Interviewer: The target is a RinA family phage transcriptional regulator from Facklamia hominis.

Target sequence: MTVKLRSGTYKYIESILRSYHDYEQYIYLREQELLNPHKDCDTNVGGGRGNAISDPTRIKASRLVEDRKVQVLKAEKQAVEKALASVDDVSKEIIVLWYLKKPRLVTWDGVANKVHLSRSQCIRRRDNFISLIADELGLK

Starting binder: HPLSGAERAAQEAADRENRRLVRADNAVDDIIDALEIRLAAVPDPNSAEARRIRRQLFVHKRERFELPLEMHAFLVSIQQ

Predicted structure:
């Protein structure tokens, strides 16, 4: 049986790669939101209490959901980093040129010229890299 | 085995949702790329124009980060 990623999985991993440099900042921002979920109305100090009705069970459930989202973002970041650490320098260069440099101003022919491989060799290395991330995330 | 009618309907709905997420991701990525090009062309990085573009980038980059979360949840939901 031929192993092949779902098209949606492939596109999802491309989305991760295009936004990789922003992951640390975004994870930080979401973690701050978890730590201070009621920053403006936590204690009714300034009369901001209004009709806010707090349900401890719903607040806990909301924080658990947001915590899982943070864990997904961390897993995505870590999967990219593990894959980068596991491939050779040529594959790293291909990923940097195609996904990580913003804006992308190269074609596949341009990538191939820079790393001294054929276009198809570069694309195959990109596809293999994406498969490593899919495997790490447990996705098909 | 061929898909049952219910299975076919579920697969078609999943394909539509996948296409929606992919289109949304591509659209926001295009906006971000255009803004990054514009920002790089601003002569004064401390100008009001540069600050406005950076605010727009922040909004769209935050939107983009919701898409990988939605895509992950979607892919997990269709993977048995």
């Amino acid at each position: 049986m031929t192993v092949k990623l779902r098209s949606g999985t492939y596109k999802y991993i491309e989305s991760i790669l295009r936004s990789y440099h922003d992951y640390e900042q975004y994870i930080y921002l979401r973690e701050q939101e978890l730590l201070n979920p009621h920053k403006d109305c936590d204690t009714n100090v300034g009369g901001g209490r209004g009709n806010a009705i707090s349900d401890p069970t719903r607040i806990k459930a909301s924080r658990l959901v947001e915590d899982r989202k943070v864990q997904v973002l961390k897993a995505e970041k870590q999967a990219v980093e593990k894959a980068l650490a596991s491939v050779d320098d040529v594959s790293k260069e291909i990923i940097v040129l195609w996904y990580l440099k913003k804006p992308r101003l190269v074609t596949w022919d341009g990538v191939a010229n820079k790393v001294h491989l054929s276009r198809s060799q570069c694309i195959r290395r990109r596809d293999n890299f994406i498969s490593l991330i899919a495997d790490e995330l447990g996705l098909k | 085995h061929p898909l049952s009618g219910a299975e076919r309907a579920a697969q078609e709905a999943a394909d539509r949702e996948n296409r929606r997420l992919v289109r949304a991701d591509n659209a926001v990525d295009d906006i971000i790329d255009a803004l990054e090009i514009r920002l790089a062309a601003v002569p004064d990085p401390n100008s009001a124009e540069a600050r406005r573009i950076r605010r727009q980038l922040f909004v769209h980059k935050r939107e983009r980060f919701e898409l990988p979360l939605e895509m992950h949840a979607f892919l997990v939901s269709i993977q048995q």

All structures and changes in binding discussed here are computed predictions, with no measurement to confirm them.

What happens with the binder mutations K61N+R64I?

Designer: Both original residues, on helix 2, form salt bridges with target D22, and R64 also rests against target S19. The mutant is predicted to bind far worse, and no reliable docked arrangement emerges. Removing both positive charges beside that aspartate may be the cause, though the two effects cannot be separated.

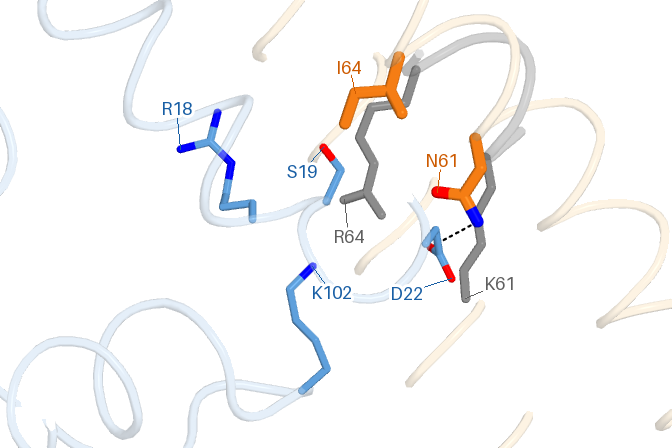
Binder mutations K61N+R64I, with old side chains gray, new ones orange, and target R18, S19, D22 and K102 blue. Here and below, any dashes link polar atoms that lie close in one sampled model; the text counts only contacts that most of the models share.

Interviewer: What about R64H+Q79V?

Designer: Binder R64 pairs with target D22, while Q79, in the terminal loop, touches target L139 and hydrogen-bonds to the backbone of G138 and K140. The predicted effect is strongly negative. The mutant's placement is too uncertain to read contacts from, but losing either polar interaction could contribute.

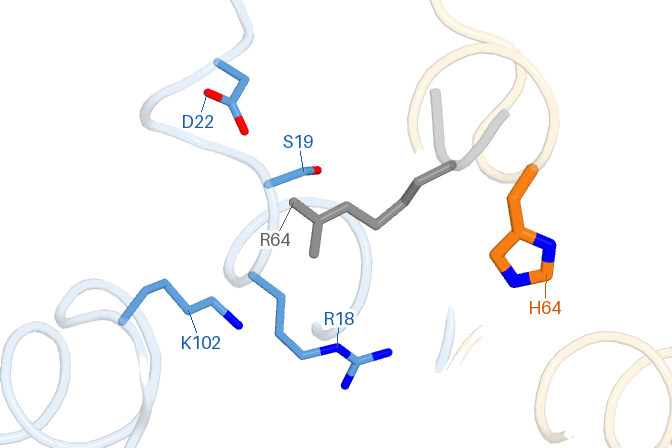
R64H, overlaid on the parent's pose, near target R18, S19, D22 and K102.

Interviewer: And the charge reversal E66K?

Designer: Binder E66 hydrogen-bonds to target Y26 and forms a salt bridge with target R30. Predicted binding hardly changes, so the starting design remains the parent. The lysine finds no lasting partner, which suggests those bonds contribute little overall.

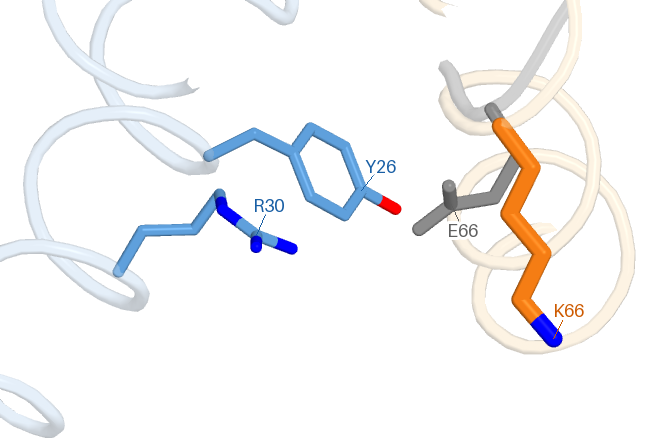
E66K beside target Y26 and R30.

Interviewer: How does D25L+H72N fare?

Designer: D25, on helix 1, bonds to target S15 and R18, while H72, on helix 2, lies against target Y12 and V72. The pair is expected to help greatly, and this mutant becomes the parent.

L25 now leans on target K11, and N72 keeps both neighbours while adding a hydrogen bond to target Y12. Binder N26 and D29 also engage target K11, and binder D33 switches from target K102 to R18. Leucine may suit the lysine's hydrocarbon stem, and asparagine the tyrosine's hydroxyl, but neither mutation can be credited alone.

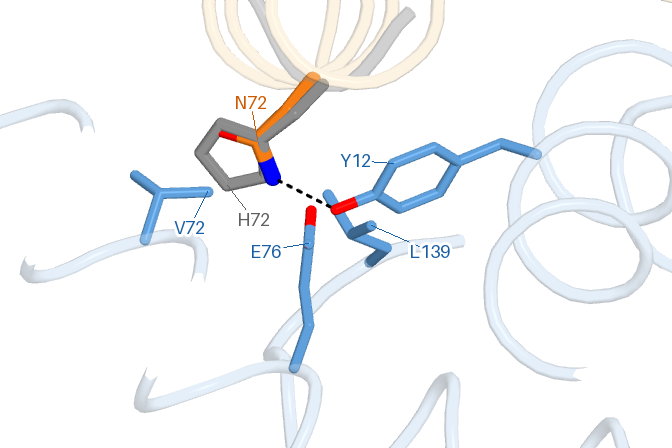
H72N among target Y12, V72, E76 and L139.

Interviewer: What does D29E do on that parent?

Designer: Binder D29 forms salt bridges with target K11 and R18. The predicted effect is neutral, and the parent stays. Glutamate touches R18 but makes neither bridge. A bridge appearing between binder R64 and target D22 may compensate.

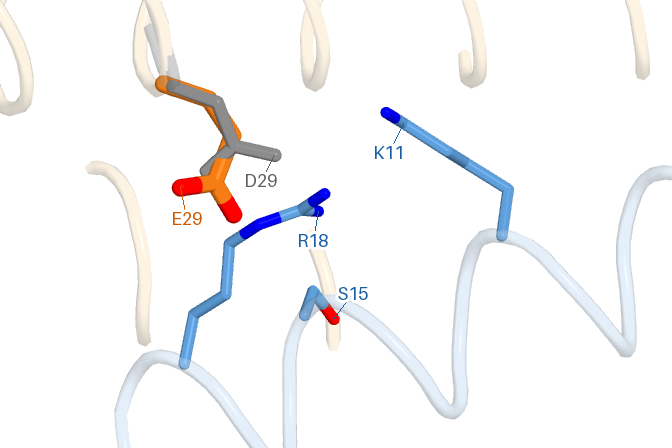
D29E near target K11, S15 and R18.

Interviewer: And D29Q+R62M?

Designer: Besides replacing that same aspartate, this removes binder R62, which lies against target Y26 and pairs with target E33. The mutant is predicted to bind about as well as the parent and is not kept. Q29 still touches target R18, and M62 target Y26, so packing may matter more than charge at these positions.

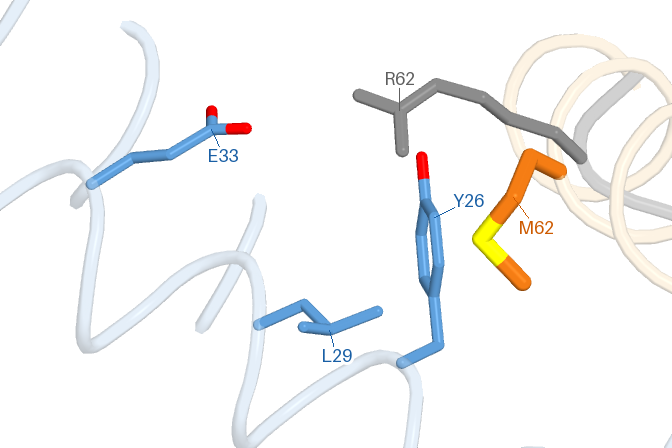
R62M with target Y26, L29 and E33.

Interviewer: What is the prediction for E36L?

Designer: E36, on helix 1, sits against K102 in a target loop. Leucine is predicted to destabilize the complex severely. It still touches that lysine, but binder L25, N26 and D29 all lose their contacts with target K11. A negative charge near the loop may help position the whole helix.

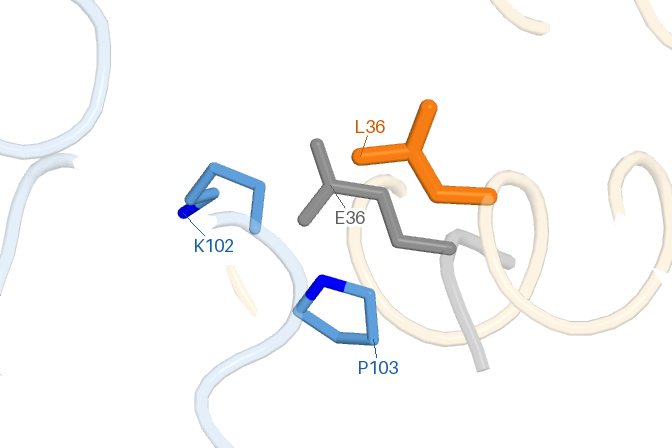
E36L beside target K102 and P103.

Interviewer: How about Q79L?

Designer: In this parent, Q79 only grazes target G138, L139 and K140. The mutation is expected to hurt, even though leucine settles against the last two. One possible reason is that it cannot offer the target's exposed backbone a side-chain hydrogen bond.

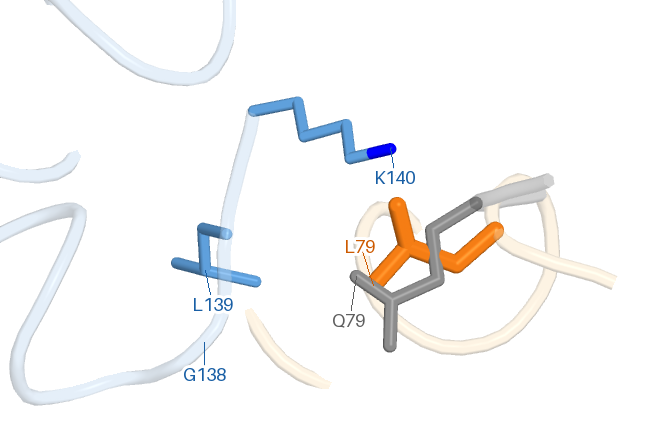
Q79L near target G138, L139 and K140.

Interviewer: What happens with E36N+F65L?

Designer: E36 touches target K102, and F65, on helix 2, nestles among target S19, D22, Y23, Y26 and L73. This mutant is predicted to bind worse. N36 has no persistent contact, and L65 reaches only target Y26 and L73. Leucine probably underfills the ring's space, although the lost charge at 36 could also be responsible.

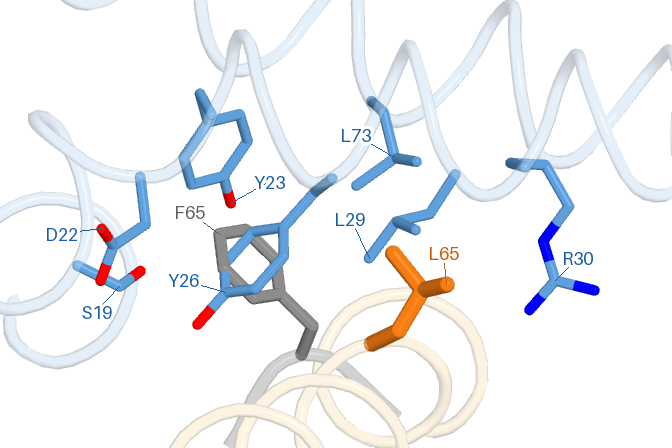
F65L among target S19, D22, Y23, Y26 and L73.

Interviewer: And L25F+D33N?

Designer: L25 rests on target K11, and D33 pairs with target R18. No real change in binding is predicted, so the parent stands. F25 lies against target S15 and R18 instead, while N33 merely brushes target K102. The ring's new packing may offset the lost salt bridge.

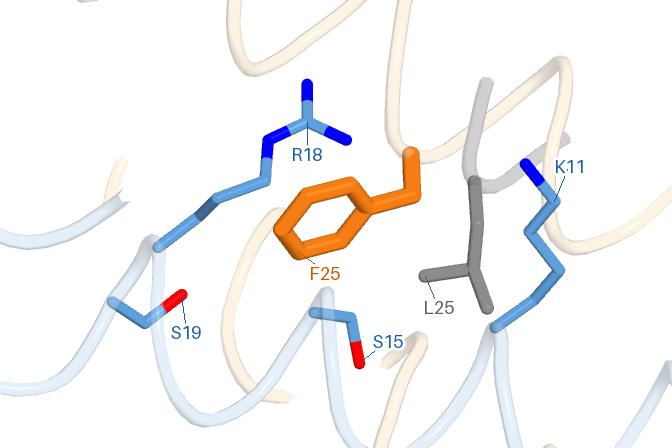
L25F with target K11, S15, R18 and S19.

Interviewer: What does M71H do?

Designer: M71, on helix 2, touches target G8 and Y12. The swap is expected to neither help nor hurt, and it is not carried forward. Histidine holds no consistent contact, suggesting that the methionine's packing is dispensable.

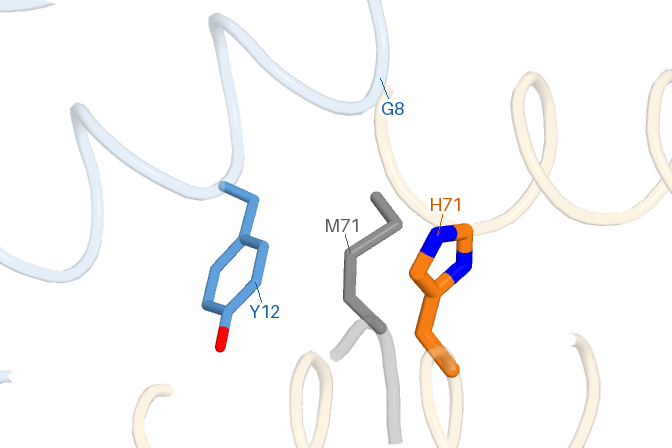
M71H beside target G8 and Y12.

Interviewer: What about Q79I?

Designer: It replaces the glutamine that skims target G138, L139 and K140. The predicted effect is negative. Isoleucine packs against target L139 but, like leucine and valine, lacks a polar group. That fits a preference for hydrogen bonding at the end of the target's chain.

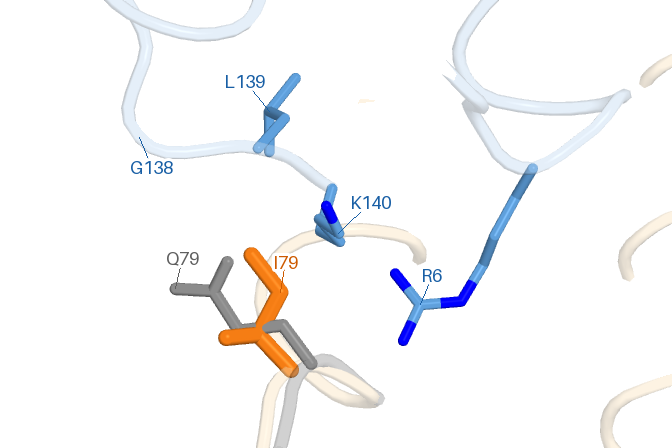
Q79I near target R6, G138, L139 and K140.

Interviewer: How does P68I fare?

Designer: P68 sits within helix 2 and touches only target Y12. Isoleucine is predicted to stabilize the complex, and this mutant becomes the parent. I68 spans target Y12, S15 and I16, and binder D29 gains a hydrogen bond to target S15. The larger hydrophobic side chain probably fills space that proline leaves open. Restoring a backbone NH may also steady the binder's helix.

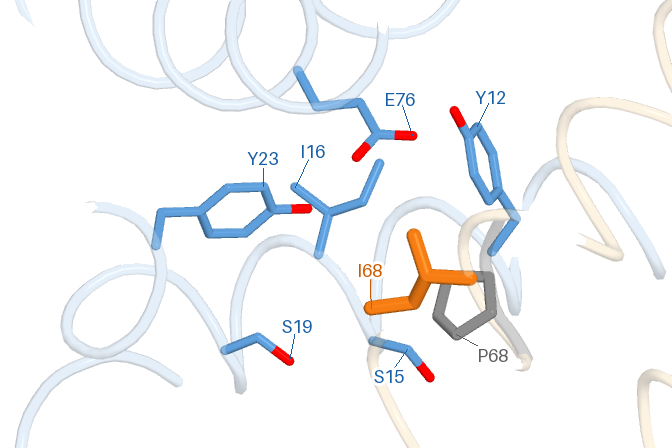
P68I among target Y12, S15, I16 and S19.

Interviewer: What about N26S on this parent?

Designer: N26, on helix 1, lies against target K11 and hydrogen-bonds to it. Predicted binding stays about level, and asparagine is retained. The shorter serine scarcely reaches the lysine, so that bond seems to add little, perhaps because water can replace it.

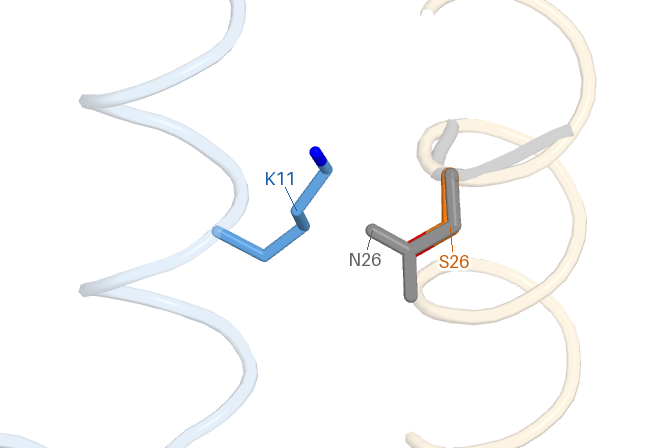
N26S beside target K11.

Interviewer: And E36D+R64Q?

Designer: E36 now touches target P103, while R64 contacts target R18, hydrogen-bonds to S19 and pairs with D22. The predicted effect is negligible, and the parent is unchanged. D36 preserves both the charge and the contact with target P103, whereas Q64 only grazes target S15, R18 and S19. The arginine therefore appears replaceable in this setting, perhaps because nearby positive charge on the target offsets its salt bridge.

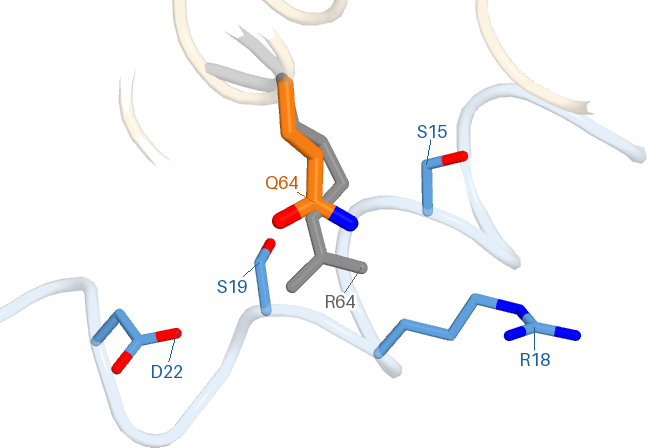
R64Q with target S15, R18, S19 and D22.

Interviewer: What does V22S do?

Designer: V22, on helix 1, rests against target K11. The mutant is predicted to bind much like the parent and is not adopted. Serine makes only glancing contact with target G8 and K11, suggesting that this edge of the interface is tolerant.

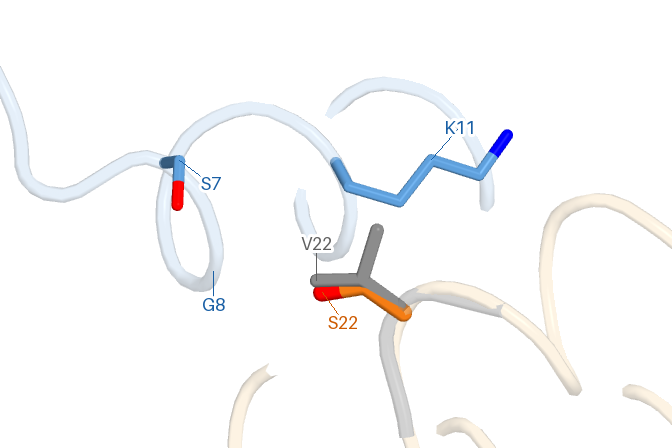
V22S near target S7, G8 and K11.

Interviewer: Which design is best overall?

Designer: The one carrying D25L+P68I+H72N, which is predicted to bind far better than the starting binder.

Its sequence: HPLSGAERAAQEAADRENRRLVRALNAVDDIIDALEIRLAAVPDPNSAEARRIRRQLFVHKRERFELILEMNAFLVSIQQ

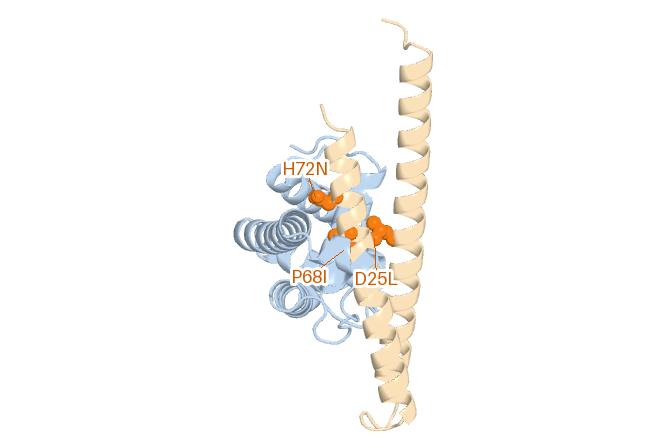
The whole final complex, with the target pale blue, the binder pale orange, and the side chains of D25L, P68I and H72N as orange spheres.

Interviewer: What does this target want from a binder?

Designer: The predictions favor hydrophobic packing along the target helix that carries K11, Y12, S15 and I16. Binder isoleucine at 68 has the clearest individual support, while leucine at 25 and a hydrogen-bonding asparagine at 72 are supported as a pair. They also favor an acidic residue at binder position 36, beside target K102 and P103, and glutamine at 79, facing the target's terminal backbone.

With less certainty, because the evidence comes from double mutants, they favor keeping the aromatic ring of binder F65 against target Y23 and Y26, and a positive charge such as binder K61 beside target D22. Binder positions 22, 26, 29, 33, 62, 66 and 71 tolerate the substitutions tried, so a modelled salt bridge or hydrogen bond is not necessarily an important one.

The changes to avoid, on these predictions, are leucine at 36, aliphatic side chains at 79, removing the positive charges at 61 and 64 together, and shrinking F65 while neutralizing E36.